# Mutating a minibinder against Cmr5

The target is the bacterial CRISPR type III-B/RAMP module-associated protein Cmr5.

Target sequence: MAHEQPINLDAIAAGAGFEIAGKVFQKSEKKDVNWITKSLGVLQEQGVYAFFLYLKAQNKHVTEALSEHAASLLGQQGINILGSGDILDEIRGGLAKDIDKLLLGHSVLTQALIYARYHAKALPDSKAPTGEEDTP

Starting binder sequence: GKDEAERAMMLFRAVAQIFMRVLRAIKDDEDDDDDGDDEDEEEQLKFFETEFEKAMKVMMELANN

Predicted structure:
Amino acid sequence: MAHEQPINLDAIAAGAGFEIAGKVFQKSEKKDVNWITKSLGVLQEQGVYAFFLYLKAQNKHVTEALSEHAASLLGQQGINILGSGDILDEIRGGLAKDIDKLLLGHSVLTQALIYARYHAKALPDSKAPTGEEDTP
Amino acid sequence: GKDEAERAMMLFRAVAQIFMRVLRAIKDDEDDDDDGDDEDEEEQLKFFETEFEKAMKVMMELANN
């Protein structure tokens, strides 16, 4: 009899971390990976609302992309903390109504960002040789 | 009355503290490299003013209910 795996949150977080690294940081400069470290610090010190406030306040393509992928993770099947509305509006509503979901979101997002940082640091430098022309 | 004014002040301070701590984190990042952009700062402040008003509305509605 196969055991139902009660939770794959670590697997979900790992997959999200890999996707964030590739989708957000593949073409970015090395210093841009530090946005993961900085936002993770805000997340851990202040929480999910502050995390998104921090990223959206930067008004940069890379931080907006990071915030959008983080929100997509929190809206993923099996997590369902965010819906399709404005990220900050929904988190403000969640602070008022469902702290357990926000605590779950905090944990999943933290783990995903840790994975994203590992993967993003392993990416090739965006200053790879120019003139990359074609596939073999 | 007194309780309403005191609660409103507590909510204002709590929301303001959240926003001031985020602003502090942003400034700490910029002090790292001194690459601040004055034009982005104006837009950033406008963003915070808008979001602060939204946060205050949610918190005041909770206090009234």
């Amino acid at each position: 009899m196969a055991h139902e795996q009660p939770i794959n949150l670590d697997a979900i977080a790992a997959g999200a971390g890999f996707e964030i690294a590739g989708k957000v940081f593949q073409k970015s400069e090395k210093k841009d990976v530090n946005w993961i470290t900085k936002s993770l610090g805000v997340l851990q010190e202040q929480g999910v609302y502050a995390f998104f406030l921090y990223l959206k306040a930067q008004n940069k393509h890379v931080t907006e992309a990071l915030s959008e992928h983080a929100a997509s993770l929190l809206g993923q099947q099996g997590i369902n903390i965010l819906g399709s509305g404005d990220i900050l509006d929904e988190i403000r509503g969640g602070l008022a109504k469902d702290i357990d979901k926000l605590l779950l979101g905090h944990s999943v997002l933290t783990q995903a960002l840790i994975y994203a940082r590992y993967h993003a640091k392993a990416l090739p430098d965006s200053k790879a040789p120019t003139g990359e022309e074609d596939t073999p | 009355g007194k309780d309403e004014a005191e609660r409103a002040m507590m909510l204002f301070r709590a929301v303001a503290q959240i926003f001031m701590r985020v602003l502090r984190a942003i400034k700490d990042d910029e002090d790292d490299d001194d690459d601040g952009d004055d034009e982005d700062e104006e837009e950033q402040l406008k963003f915070f003013e808008t979001e602060f008003e939204k946060a205050m509305k949610v918190m005041m509605e909770l206090a009234n209910n």

Every structure and binding outcome here is a computed prediction, and nothing has been measured.

## Step 1: F19L+Q44H+A55S

Within the binder, the F19L+Q44H+A55S change is predicted to decrease affinity for the target sharply. In the starting design, our parent sequence, F19 on the first helix rests against target Y49 and L53. On the second helix, Q44 hydrogen-bonds to the backbone of target A57, and A55 grazes target Y49 and R92.

The variant has no reliable modelled placement, so its contacts cannot be read. Losing the aromatic ring at position 19 is a plausible cost, but the three mutations cannot be separated. The parent stays.

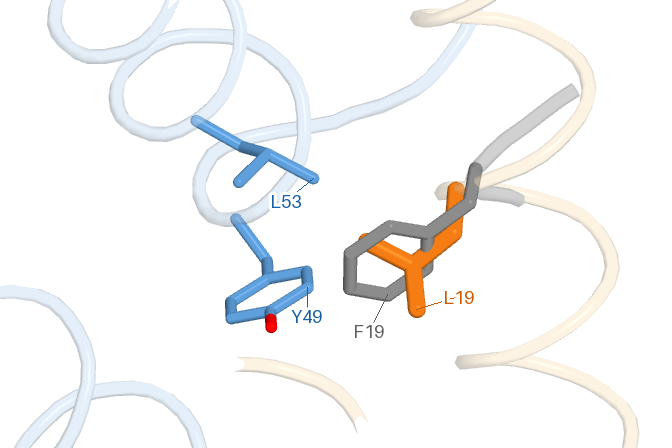
F19L beside target Y49 and L53, with the old side chain in gray, the new one in orange and target residues in blue. Throughout, dashed lines are the polar contacts of just the one model drawn; some don't hold up in repeat predictions, and the text doesn't count them.

## Step 2: D29N+M59I+E61A

The D29N+M59I+E61A variant should bind about as well as the parent sequence. Binder D29, on the first helix, lies against target K38 and Y54 and hydrogen-bonds to Y54. Asparagine keeps the hydrogen bond and the K38 contact but no longer packs against Y54, while binder I18 picks up target A50.

Positions 59 and 61 make no lasting target contact before or after. The negative charge at 29 appears dispensable in this background, perhaps because an amide can supply the same hydrogen bond. We keep the parent.

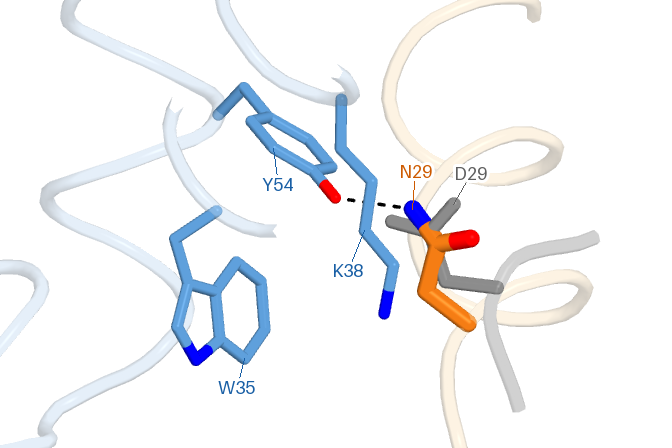
D29N with target W35, K38 and Y54.

## Step 3: N64D

N64D likely makes the binder neither tighter nor looser than the parent sequence. Position 64 sits at the end of the second helix, where neither asparagine nor aspartate stays in touch with the target. The added charge presumably faces solvent, and it is not carried forward.

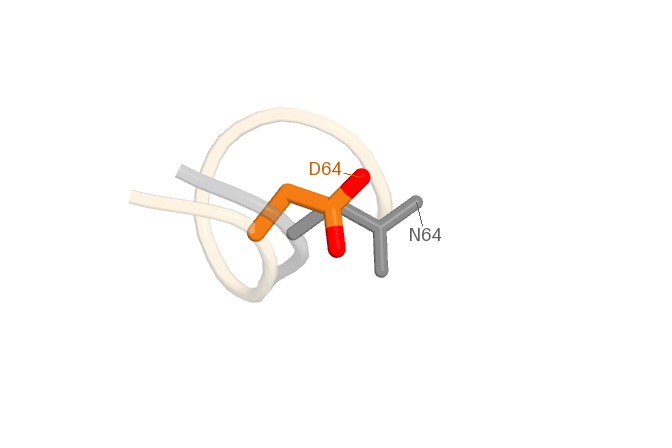
N64D, with no target residue near enough to be drawn.

## Step 4: D40K

For the D40K variant, we'd expect binding on par with the parent sequence's. Binder D40, early in the second helix, has no persistent partner. Lysine brings a positive charge close to K60 in a target loop. Like charges repel, but these flexible side chains may be able to avoid each other at little cost. The parent is unchanged.

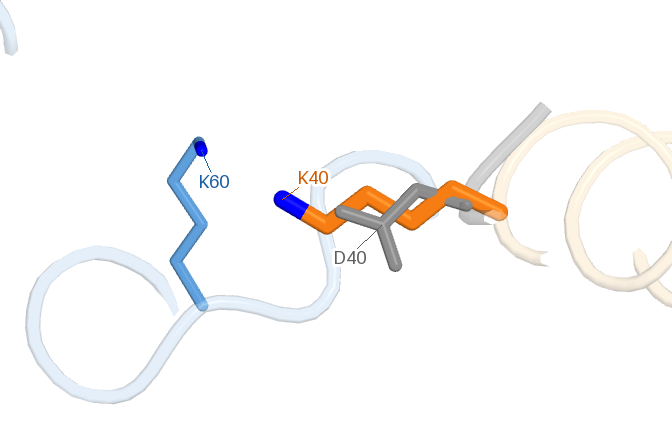
D40K near target K60.

## Step 5: V22I

The V22I variant's predicted engagement with the target fades relative to the parent sequence. Binder V22, on the first helix, nestles against target A50, L53 and Y54. Isoleucine touches the same residues, but binder I18 loses its contact with target Y49. One reading is that valine already fills the space and an extra carbon nudges the helix out of place. V22 stays.

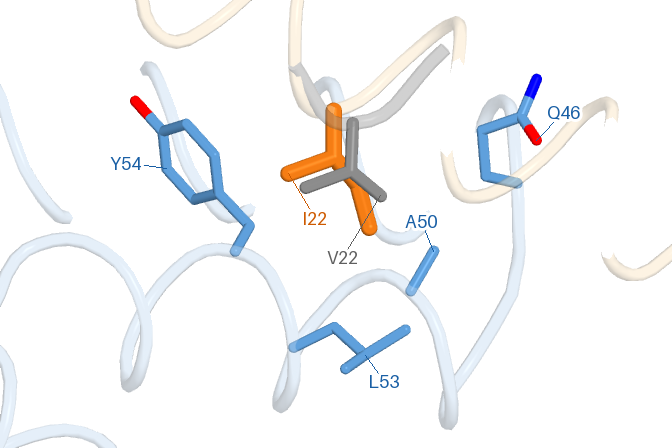
V22I among target Q46, A50, L53 and Y54.

## Step 6: D40K+F48L+A55M

The D40K+F48L+A55M change is predicted to increase the binder's affinity for the target. Where binder A55 only brushed target Y49 and R92, methionine packs against both and reaches L95. Binder L48 keeps the target A57 contact that phenylalanine made and adds L53. K40 again sits near target K60. On the first helix, I26 gains target Q58 and D29 gains W35, while I18 lets go of Y49.

D40K alone made no clear difference, which points toward the hydrophobic mutations. A long, flexible methionine plausibly fills space that alanine left empty, though its share cannot be separated from that of F48L. This variant becomes the parent sequence.

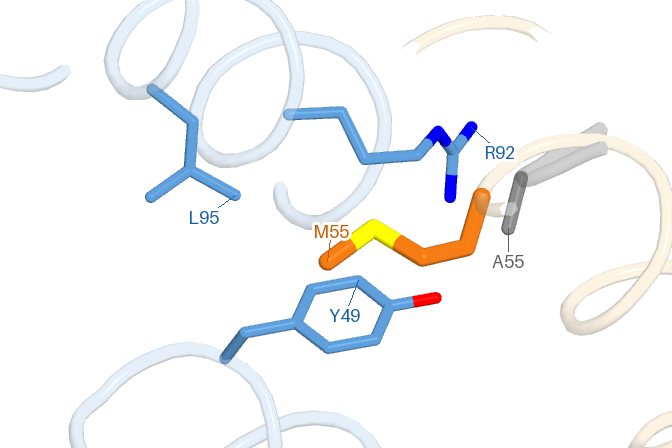
A55M with target Y49, R92 and L95.

## Step 7: I26Q

The I26Q variant is expected to bind less tightly than the parent sequence. Binder I26, on the first helix, packs against target Y54 and Q58, whereas glutamine only skims these residues and A57. Binder Q44 gains contact with A57 and a hydrogen bond to the Q58 backbone, and K40 moves away from target K60, but this apparently does not compensate. A polar amide seems a poor substitute for branched hydrocarbon against the tyrosine ring. We keep I26.

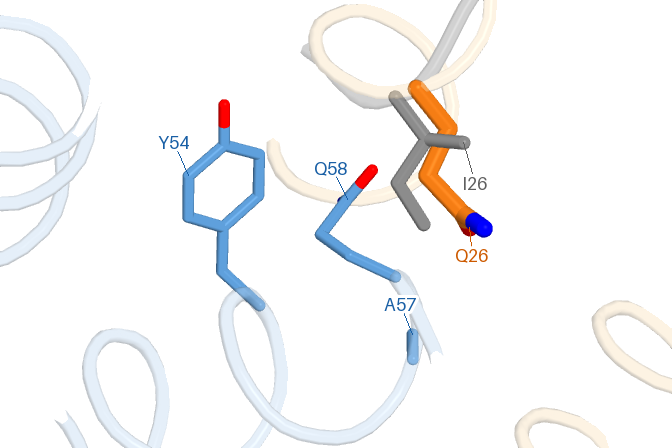
I26Q beside target Y54, A57 and Q58.

## Step 8: E30N

E30N likely makes the binder tighter than the parent sequence. Binder E30, on the first helix, has no steady target contact, and asparagine only just reaches target Q58. So faint a contact does not explain the gain. Removing a charge from this very acidic stretch of the binder may help, but that is conjecture. E30N joins the parent sequence.

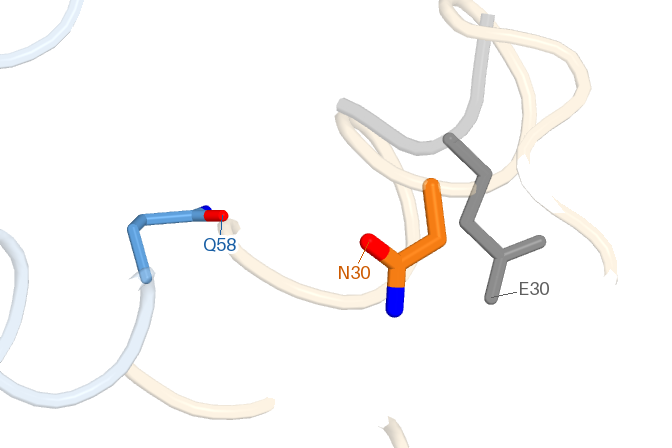
E30N near target Q58.

## Step 9: R21Q+Q44E+L62W

For the R21Q+Q44E+L62W variant, we'd expect weaker binding than the parent sequence's. In the parent, binder R21 forms a salt bridge with target E45 and a hydrogen bond with Q46. Glutamine still lies against Q46 but makes neither bond. Binder E44 loses the hydrogen bond to the target A57 backbone, consistent with a carboxylate lacking the donor that an amide offers.

Near the binder's C-terminus, W62 keeps leucine's contact with target A96 and adds a hydrogen bond to its backbone. The polar losses may outweigh that addition, though no mutation is tested alone. All three are dropped.

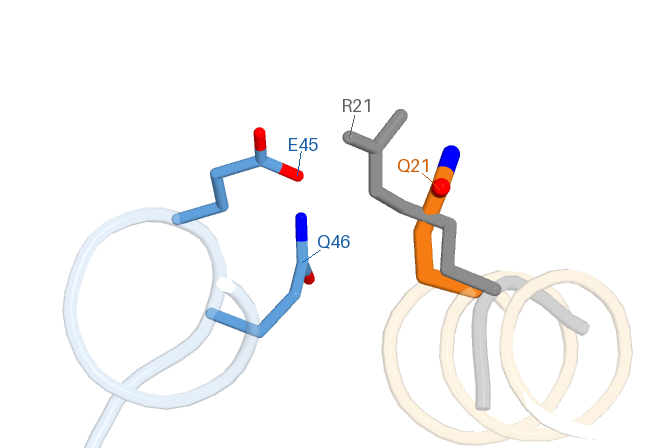
R21Q with target E45 and Q46.

## Step 10: K54L+M59I+N65Q

The K54L+M59I+N65Q variant's engagement with the target likely remains steady. Leucine at binder position 54 preserves the packing against target R92 while removing lysine's nearby positive charge, and binder E51 gains a hydrogen bond to target Y49. However, M59 touches target L95 in the current parent, and isoleucine does not. Terminal position 65 stays clear of the target. These changes may cancel, or each may matter little. The parent sequence stands.

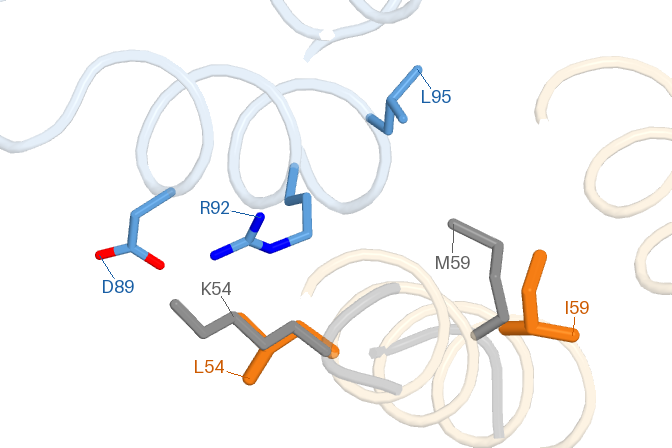
K54L and M59I with target D89, R92 and L95.

## Step 11: F19L+F47L+L62Q

Within the binder, the F19L+F47L+L62Q change decreases predicted affinity for the target. Binder L19 makes only glancing contact with target Y49 and L53, where phenylalanine packed. L47 retains the contacts of F47 with target L53, K56 and A57, and Q62 stays against target A96 while hydrogen-bonding to its backbone.

Elsewhere, binder Q44 gains contact with target A57 and E51 bonds to Y49, but the salt bridge from R21 to target E45 disappears. The thinner packing at 19 is a reasonable suspect, without being isolated. The parent sequence is retained.

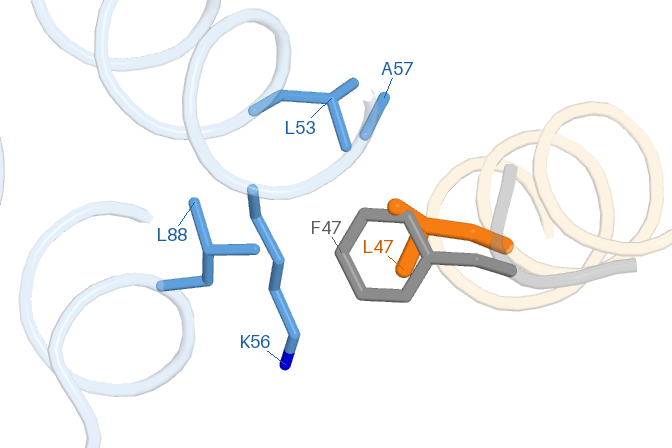
F47L against target L53, K56, A57 and L88.

## Step 12: I26M

The I26M variant should bind less tightly than the parent sequence. Binder I26 now lies against target Y54, A57 and Q58, and methionine keeps only A57. Hydrophobic character alone is apparently insufficient here. Like glutamine, methionine is long and unbranched near the backbone, and it fails to settle on the Y54 ring. I26 stays.

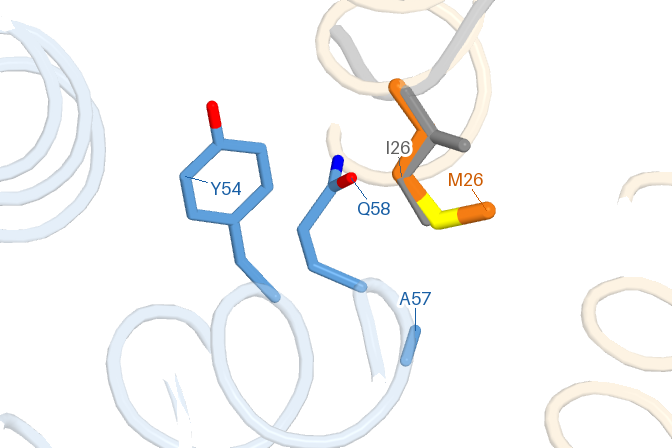
I26M with target Y54, A57 and Q58.

## Step 13: V58A

V58A likely leaves the binder neither tighter nor looser than the parent sequence. Binder V58, on the second helix, leans on target R92, which alanine scarcely reaches. The contact seems to contribute little, perhaps because binder E51, K54 and M55 also engage that arginine. The mutation is not adopted.

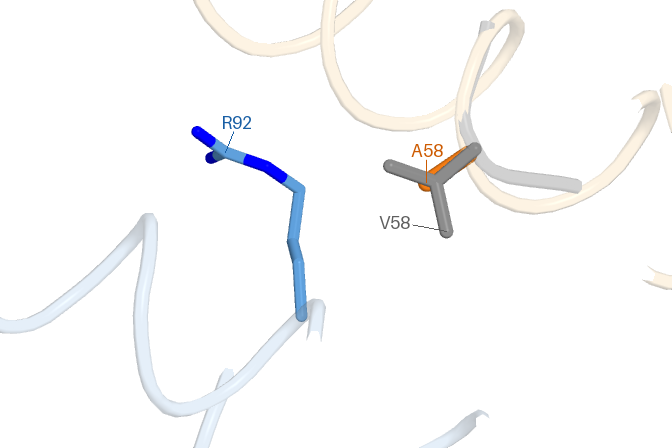
V58A next to target R92.

## Step 14: V22W+D33S+M55D

For the V22W+D33S+M55D variant, we'd expect much weaker binding than the parent sequence's. No dependable bound arrangement emerges, so only the parent's contacts can guide us.

Tryptophan is probably too bulky for the space V22 occupies against target A50, L53 and Y54, where even isoleucine fared worse. Serine cannot reproduce the salt bridge from binder D33 to target K60. Aspartate puts a short, charged group where M55 packs against target Y49, R92 and L95. Any of these could contribute, and none is kept.

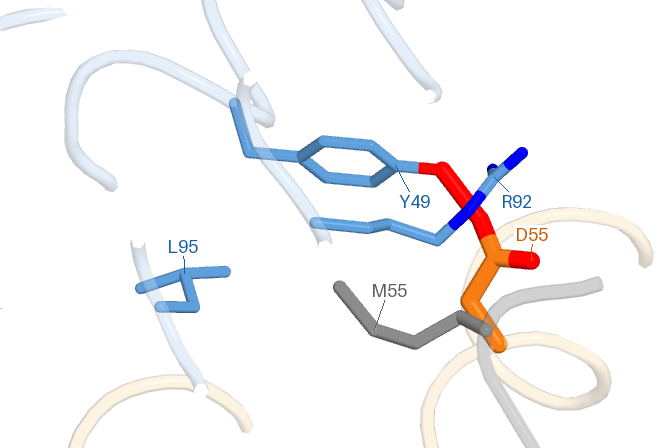
M55D with target Y49, R92 and L95.

## Step 15: F19V+N30Q+L62A

The F19V+N30Q+L62A variant's engagement with the target likely fades steeply. Valine at binder position 19 loses target Y49 and hardly reaches L53. Q30 gives up the faint contact N30 had with target Q58, and binder D29 stops packing against target Y54. A62 still touches target A96.

Every variant with a smaller residue at 19 has fared worse, suggesting that the ring matters, although each carries other mutations too. We stay with the parent sequence.

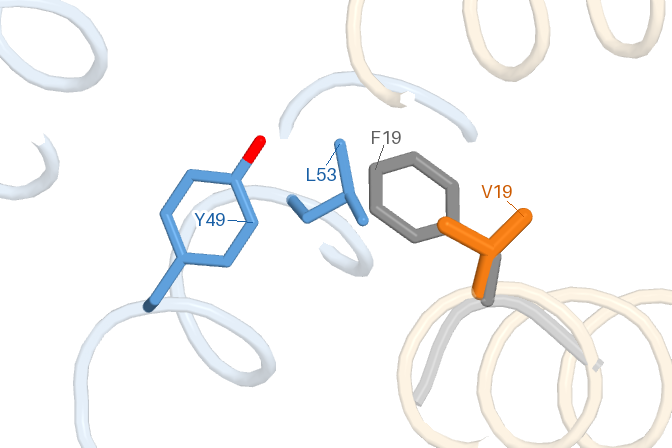
F19V beside target Y49 and L53.

## Step 16: I26V

The I26V change is not predicted to alter the binder's affinity appreciably. Valine loses isoleucine's contacts with target A57 and Q58 but keeps Y54, the packing that both glutamine and methionine compromised. This suggests that position 26 mainly needs a compact, β-branched side chain against that ring. The salt bridge from binder R21 to target E45 also lapses, with no evident penalty. The parent sequence keeps I26.

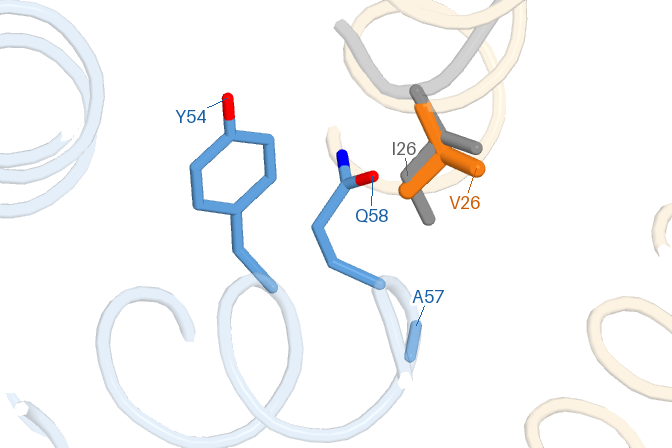
I26V with target Y54, A57 and Q58.

## Step 17: M55P

The M55P variant should bind far less tightly than the parent sequence. Proline retains target R92 but loses Y49 and L95. Farther along the second helix, binder V58 and L62 lose target R92 and A96, and on the first, R21 loses its salt bridge. New contacts appear from binder I18, Q44 and L48 to target A50, Q58 and A57, respectively.

Proline cannot donate a backbone hydrogen bond and probably distorts the helix, so the penalty may reflect shape as well as the missing methionine. M55 stays.

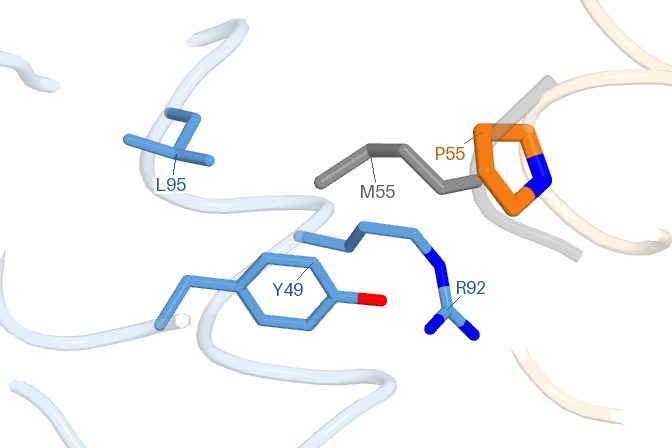
M55P with target Y49, R92 and L95.

## Step 18: A25L

A25L likely makes the binder no tighter and no looser than the parent sequence. On the first helix, both alanine and leucine at 25 touch target Y54. With leucine, binder V22 loses target A50 and F47 loses L53. The extra bulk seems to be accommodated without a net benefit, and it is not carried forward.

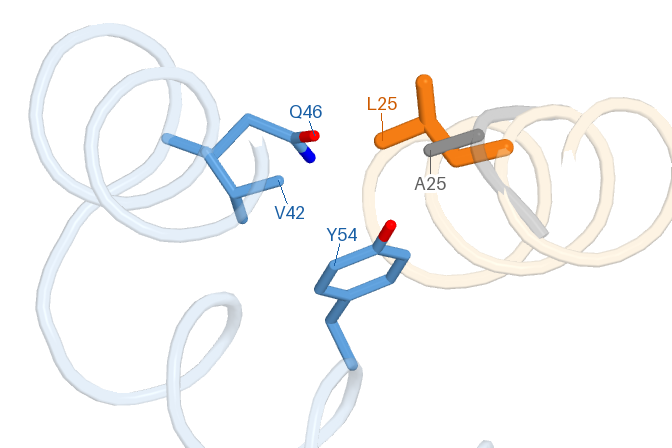
A25L near target V42, Q46 and Y54.

## The final design

The best design is the parent sequence from step 8, carrying E30N+D40K+F48L+A55M. It is predicted to bind far better than the starting design, with a confidently modelled interface.

Final binder sequence: GKDEAERAMMLFRAVAQIFMRVLRAIKDDNDDDDDGDDEKEEEQLKFLETEFEKMMKVMMELANN

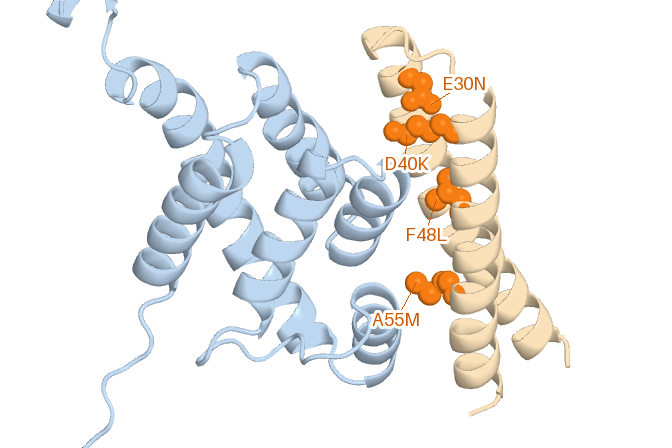
The final complex, with the target in pale blue, the binder in pale orange and side chains that differ from the start as orange spheres.

## What Cmr5 wants from a binder

The predictions favor close hydrophobic packing on the helical face formed by target Y49, A50, L53, Y54 and A57. On the binder's first helix, that means valine at 22 and isoleucine or valine at 26. Phenylalanine at 19 also looks important, though it was only replaced alongside other residues. On the second helix, F47 and L48 cover target L53, and M55 spans target Y49, R92 and L95. L48 and M55 arrived together, so the predictions support them as a pair.

Around this core, the final model pairs binder R21, D29, D33 and E51 with target E45, K38, K60 and R92, and Q44 hydrogen-bonds to the target A57 backbone. Not all of these look essential, since the R21 salt bridge can lapse without a predicted loss. Asparagine is favored over glutamate at binder position 30, for reasons the contacts leave unclear. Binder positions 25, 40, 58 and 64 tolerate the substitutions tried.

The predictions argue against extra bulk at 22, long flexible side chains at 26, proline at 55 and, more tentatively, smaller residues at 19 or small polar ones at 55.